# Substitutions in a nanobody designed against ssDNA binding protein

The target was ssDNA binding protein: MSIEKRYRLGKSEVAGLGKLYLHGGQALKRDELDLTNPEYAVFAKLAWFGLAQRETEQRWSITDLGIAFVEGRARVQSTAVTVDREFSHLEGELVRAGDVNQEFYFEVAA

Starting nanobody, numbered sequentially: QWQLVESGGGLVQAGGSLRLSCTASGFTFSGRSMGWYRQTAGNEREWVAFISTNGVTSYADSVKGRFTISRDNAKNTVYLQMNSLKPEDTAVYYCATIDLEGEVINRYWGQGTPVTVSS

Modelled complex:
Amino acid sequence: MSIEKRYRLGKSEVAGLGKLYLHGGQALKRDELDLTNPEYAVFAKLAWFGLAQRETEQRWSITDLGIAFVEGRARVQSTAVTVDREFSHLEGELVRAGDVNQEFYFEVAA
Amino acid sequence: QWQLVESGGGLVQAGGSLRLSCTASGFTFSGRSMGWYRQTAGNEREWVAFISTNGVTSYADSVKGRFTISRDNAKNTVYLQMNSLKPEDTAVYYCATIDLEGEVINRYWGQGTPVTVSS
């Protein structure tokens, strides 16, 4: 028996991505990003959406899709599906960062 | 049609400085982050510096404190000021941005400007 779960891309994922974006091509640990507790908790889900990737076990970098998404030029499907706790595929409507987080104005200034 | 053109490379002695420029034609830099990368023969391109749409900068550890990225959106130009150059900085330097046409994500590169740092 397989267990499917669905995870919508949320405000905390988009906010955490924006913090990673400010570091360009640098690979960083999550605790170097000044993440809030909700942002830290969901950060790894960014990999399911193709917006960030692990460079090592603990270090993360933004992808090219992630850069375009933060800058408002790309869309991703809204929902990640896992099967037996493993990422399977994306589904749902295409969304931009502003669709997910209306306070995300494409500006990521410090 | 989009084009990125790097310039300002050359031969310089260790400890010297160079300023690289990258000028866009066919699009504007506003609304885009820009990056500098470098490549030695037989190796992958390595990230050097990044500047966000609003001018927030970041650097590879190997160049922090020596290199400064800046942008002039009115001139569609990004700069890399390289100070205290070392022989290890010898490479071809590329500027880059992300292009999304339709559904395809591509990193768009210039043709590169060679930099040689002699000891």

All structures and outcomes described here were computed, not measured.

## Asp99→Tyr

Tyrosine replaced Asp99 in CDR3, which only grazed target Arg73. The substitution was predicted to diminish binding sharply. No reliable pose emerged, possibly because the loop could not accommodate the ring.

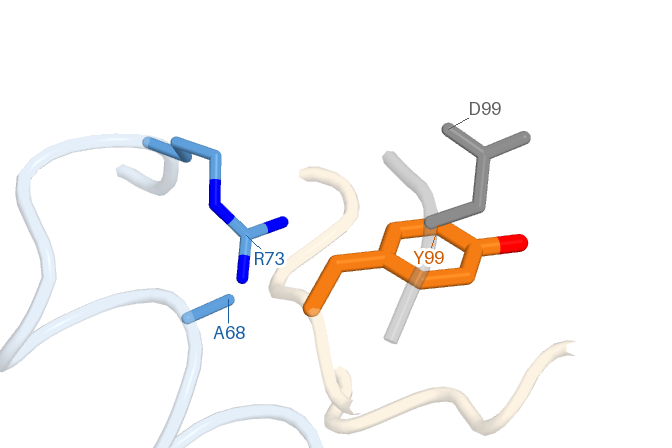
Asp99→Tyr overlaid on the baseline pose, with the old side chain gray, the new one orange, and target Ala68 and Arg73 blue. Throughout, dashed lines are the polar contacts of just the one model drawn; the description keeps to bonds found in a majority of the models.

## Val56→Thr and Glu101→Arg

Val56 in CDR2 rested against target Leu22, while Glu101 in CDR3 had no persistent partner. Together, the substitutions were predicted to diminish binding greatly. The pose became uncertain. Added polarity beside Leu22 may have been costly, but its effect could not be separated from the charge reversal.

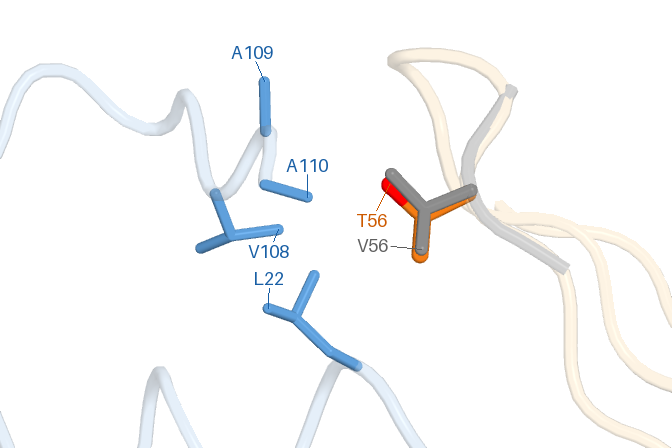
Val56→Thr overlaid on the baseline pose, with target Leu22, Val108, Ala109 and Ala110.

## Ser52→Val

Ser52 in CDR2 lay against target Tyr21. Valine here was predicted to diminish binding severely. The variant could not be placed confidently, perhaps because a branched side chain crowded the target's ring.

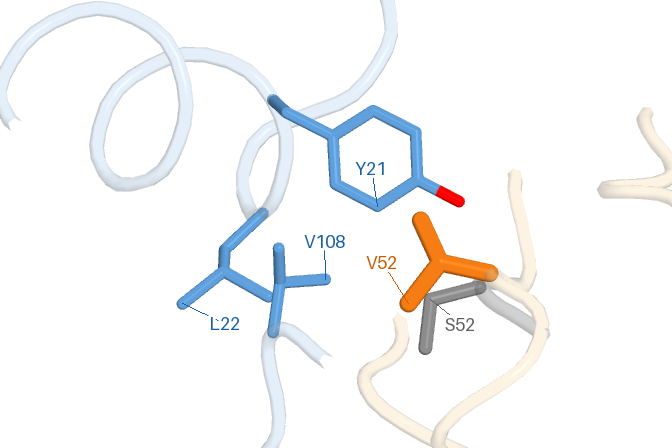
Ser52→Val overlaid on the baseline pose, with target Tyr21, Leu22 and Val108.

## Ser33→Tyr

Ser33 in CDR1 hydrogen-bonded to target Glu71 through both backbone and side chain. Tyrosine greatly diminished predicted binding and left no dependable pose. Its hydroxyl probably reached too far to reproduce serine's bond to the carboxylate.

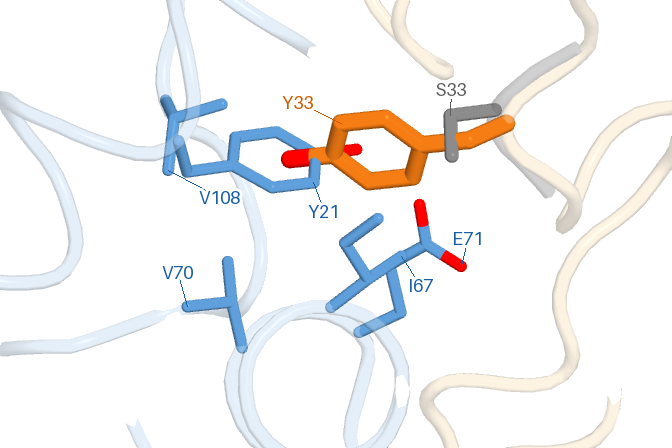
Ser33→Tyr overlaid on the baseline pose, with target Tyr21, Ile67 and Glu71.

## Arg107→Tyr

Arg107 in CDR3 formed a salt bridge with target Asp64. Exchanging it for tyrosine was predicted to diminish binding markedly. The new contacts were unresolved, but loss of the charge pairing was a likely cause.

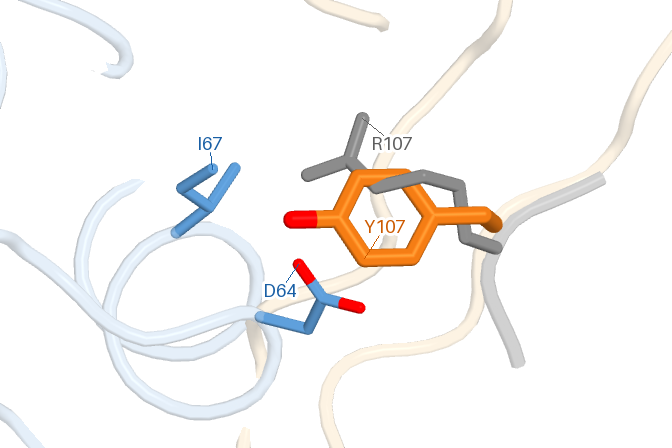
Arg107→Tyr overlaid on the baseline pose, with target Asp64 and Ile67.

## Ser52→Tyr

This variant put an aromatic ring at binder Ser52, which adjoined target Tyr21. It was predicted to diminish binding steeply, and no trustworthy pose resulted. As with valine, the outcome suggested little room beyond serine.

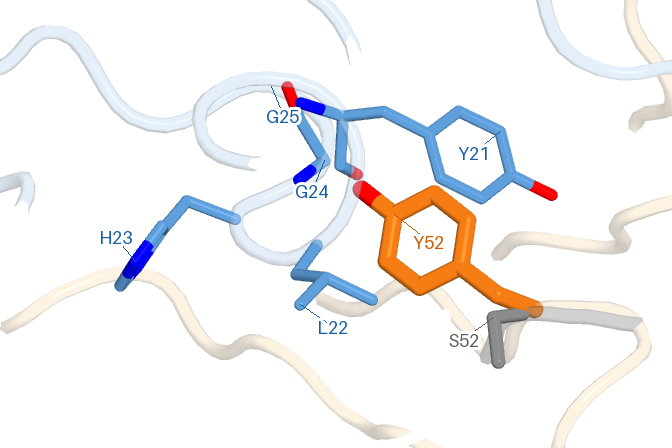
Ser52→Tyr overlaid on the baseline pose, with target Tyr21 through Gly25.

## Gly31→Ser

Gly31 in CDR1 brushed target Glu71 and Arg73. Serine left predicted binding essentially unchanged, so the starting design remained the baseline. Ser31 lightly touched those residues and target Val108. Binder Arg32 gained packing with target Arg73 while binder Leu100 lost it with target Ala74, changes that may have offset each other.

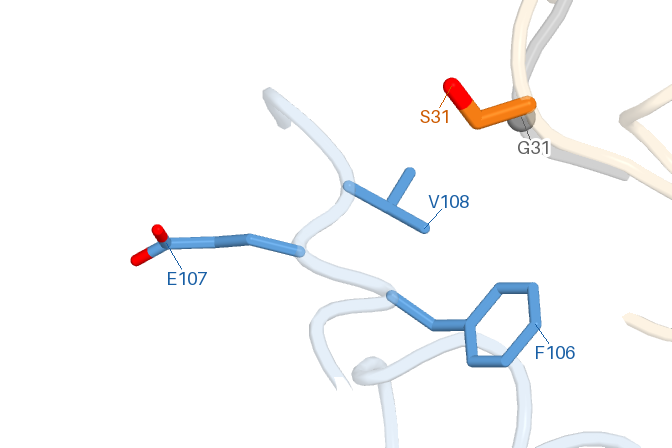
Gly31→Ser with target Phe106, Glu107 and Val108.

## Ile105→Val

Ile105 in CDR3 sat against Asp64 and Leu65 on a target helix. Shortening it to valine was predicted to boost binding strongly, and this variant became the baseline. Val105 kept the same partners, so the contacts did not explain the gain. The smaller branched side chain may simply have fitted the helix more comfortably.

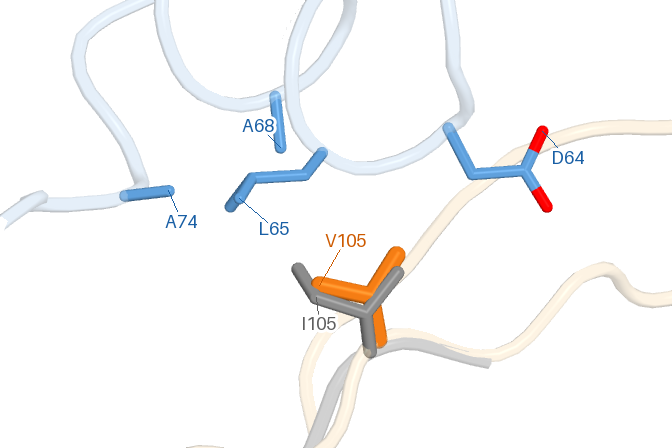
Ile105→Val with target Asp64, Leu65, Ala68 and Ala74.

## Ser33→His and Ile98→Tyr

Binder Ser33 hydrogen-bonded to target Glu71. Ile98 in CDR3 nestled against target Asp64 and Ile67, with a backbone hydrogen bond to Arg73. The pair of substitutions was predicted to diminish binding drastically, leaving the pose undetermined. Either ring could have crowded the target helix.

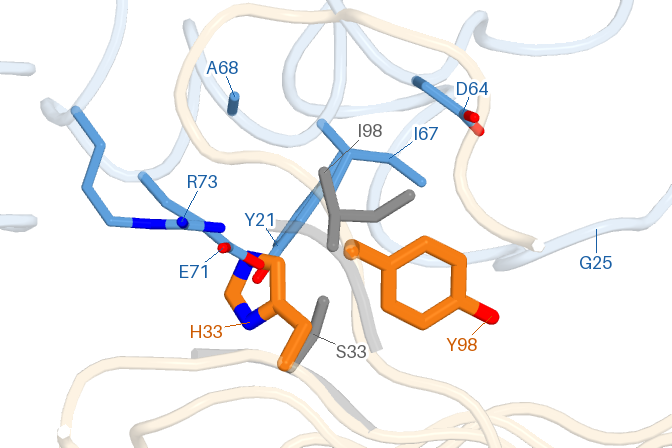
Ser33→His and Ile98→Tyr overlaid on the baseline pose, with target Asp64, Ile67, Glu71 and Arg73.

## Phe50→Gln

Phe50 in CDR2 covered target Tyr21 and Gly24. With glutamine, predicted binding was greatly diminished and no convincing pose was found. A flexible, polar amide probably could not replace the ring's broad hydrophobic surface.

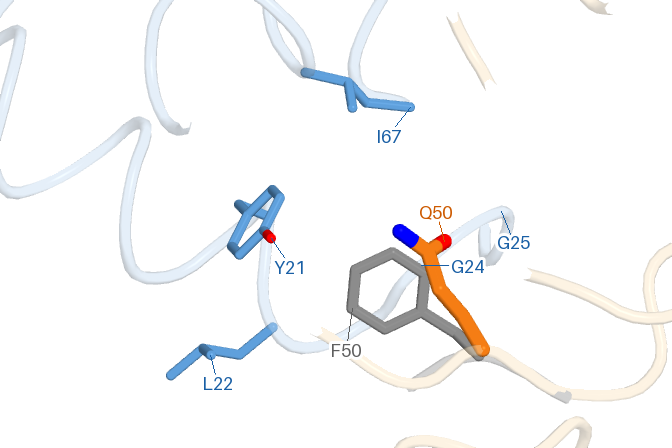
Phe50→Gln overlaid on the baseline pose, with target Tyr21, Leu22 and Gly24.

## Ser58→Tyr

In this baseline, Ser58 in CDR2 hydrogen-bonded to the backbone of target Leu22 and touched His23. Tyrosine was predicted to diminish binding substantially. The pose was unreliable, but the side chain was plausibly too long to hold its hydroxyl against that backbone.

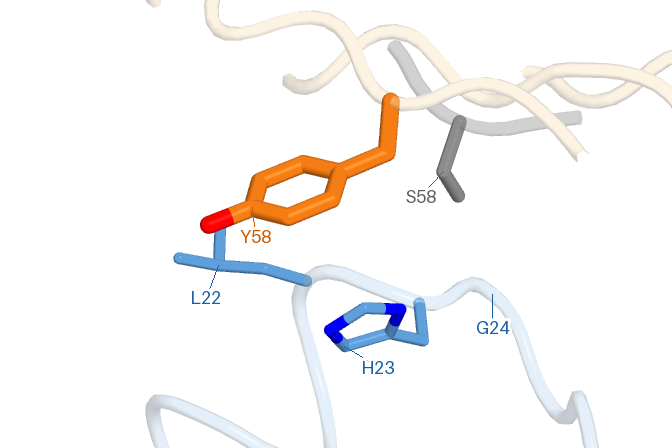
Ser58→Tyr with target Leu22, His23 and Gly24.

## Ile98→Pro

Binder Ile98 met target Asp64 and Ile67, and its backbone hydrogen-bonded to Arg73. Proline was predicted to diminish binding severely and gave no settled pose. It may have distorted the loop and, like tyrosine, failed to reproduce isoleucine's fit.

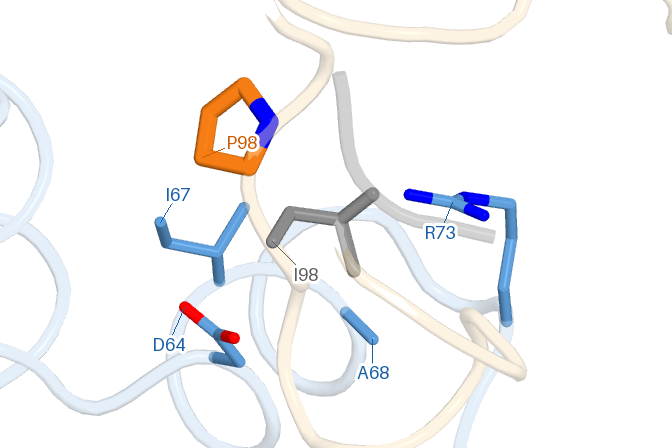
Ile98→Pro overlaid on the baseline pose, with target Asp64, Ile67, Ala68 and Arg73.

## Arg32→His

Arg32 in CDR1 held its positive charge near that of target Arg73. Histidine was predicted to boost binding and joined Val105 in the baseline. His32 lay against Arg73 and hydrogen-bonded to it, while the backbone of binder Tyr59 gained a hydrogen bond to target Gln26. Being mostly neutral, histidine probably relieved repulsion while offering a polar partner.

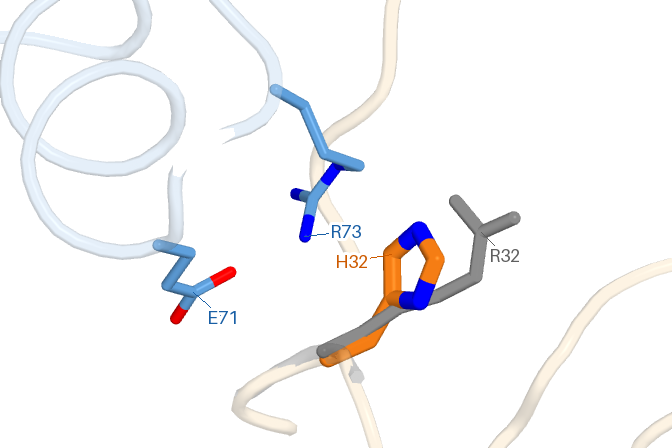
Arg32→His with target Glu71 and Arg73.

## Ser58→Gly

Binder Ser58 now touched target His23 and hydrogen-bonded to its backbone. Removing the side chain was predicted to diminish binding sharply, and the complex could not be modelled confidently. Alongside the tyrosine result, this suggested a need for a short side chain bearing a hydroxyl.

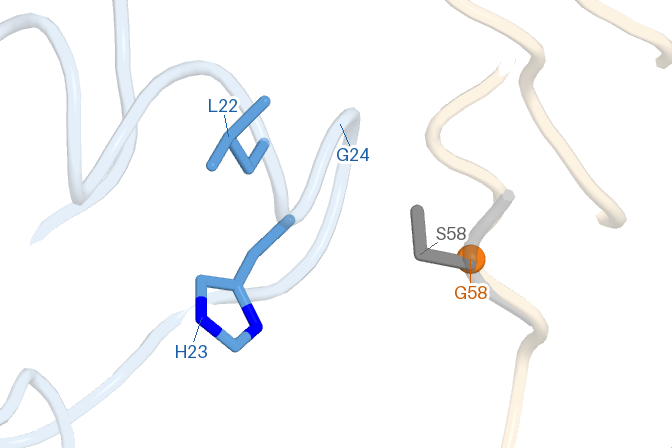
Ser58→Gly overlaid on the baseline pose, with target Leu22, His23 and Gly24.

## Ser30→Val and Asp99→Gln

Ser30 in CDR1 skimmed target Ala109 and Ala110, and binder Asp99 now leaned on target Arg73 in a salt bridge. The substitutions were jointly predicted to boost binding, and both entered the baseline.

Val30 only grazed target Val108, Gln99 had no persistent target contact, and binder Leu100 lost its packing with target Arg73. However, binder Thr53 gained hydrogen bonds to target Tyr21 and the backbones of Glu107 and Ala109. The benefit may therefore have been indirect, through better seating of CDR2, and neither substitution could be credited alone.

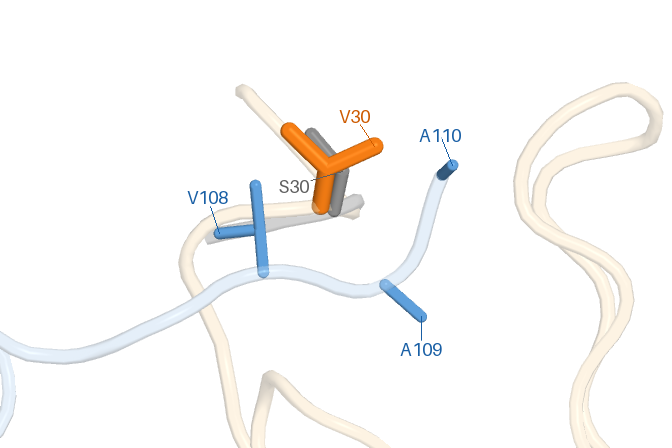
Ser30→Val with target Val108, Ala109 and Ala110.

## Gly31→Ser and Thr53→Ile

The backbone of binder Gly31 now hydrogen-bonded to target Arg73. Thr53 in CDR2, besides making its new hydrogen bonds, pressed against target Glu71, Phe106 and Val108. Changing both was predicted to diminish binding greatly.

The pose shifted, neither new residue kept a stable target contact, and binder Tyr59 lost its bond to target Gln26. Isoleucine's bulk and missing hydroxyl were plausible causes, although Gly31→Ser had been neutral only in an earlier baseline and could have contributed here.

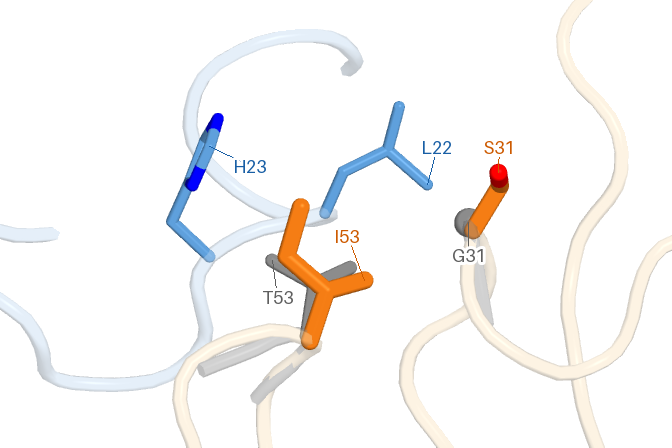
Thr53→Ile and Gly31→Ser, with the baseline binder overlaid on the new pose and target Leu22 and His23 drawn.

## Ser33→Lys

Binder Ser33 touched target Tyr21 and retained its hydrogen bonds to Glu71. Lysine was predicted to diminish binding heavily, with no credible pose. Although its charge complemented Glu71, size probably mattered more, consistent with the tyrosine and histidine variants.

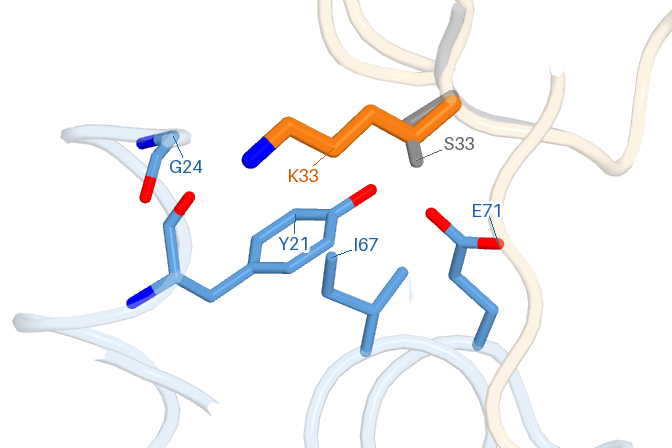
Ser33→Lys overlaid on the baseline pose, with target Tyr21, Gly24, Ile67 and Glu71.

## Ser30→Val, Arg32→His, Asp99→Gln and Ile105→Val

The best design carried these four substitutions, which together were predicted to boost binding far above that of the starting nanobody. Its interface was modelled with confidence.

Final sequence: QWQLVESGGGLVQAGGSLRLSCTASGFTFVGHSMGWYRQTAGNEREWVAFISTNGVTSYADSVKGRFTISRDNAKNTVYLQMNSLKPEDTAVYYCATIQLEGEVVNRYWGQGTPVTVSS

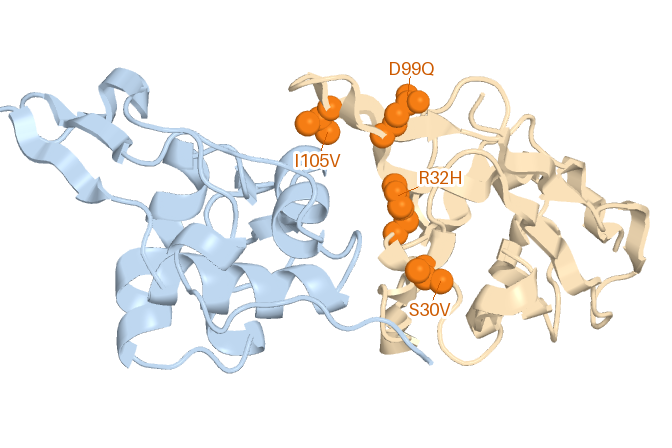
The whole final complex, with the target pale blue, the binder pale orange, and side chains differing from the start as orange spheres.

## What the predictions favored

Along the target surface from Asp64 to Arg75, the predictions favored compact side chains and complementary charges. Binder Ile98 and Val105 supplied branched hydrophobic packing, and the small Ser33 hydrogen-bonded to target Glu71. Binder Arg107 and Glu103 formed salt bridges with target Asp64 and Arg75, respectively, although Glu103 was never varied. Beside target Arg73, histidine was preferred to arginine at binder position 32, and a salt bridge from position 99 appeared dispensable.

Across target Tyr21 to Gln26, the favored binder presented aromatic Phe50, hydrophobic Val56, and small serines at positions 52 and 58, supported by the untested framework Trp47. Polar Thr53 and the untested Asn54 hydrogen-bonded to the target's C-terminal backbone.

The predictions argued against enlarging binder Ser33, Ser52 or Ser58, removing the Ser58 hydroxyl, the Phe50 ring or the Arg107 charge, and placing proline at 98 or tyrosine at 99. Paired substitutions also cautioned, less decisively, against isoleucine at 53, threonine at 56, tyrosine at 98 and arginine at 101.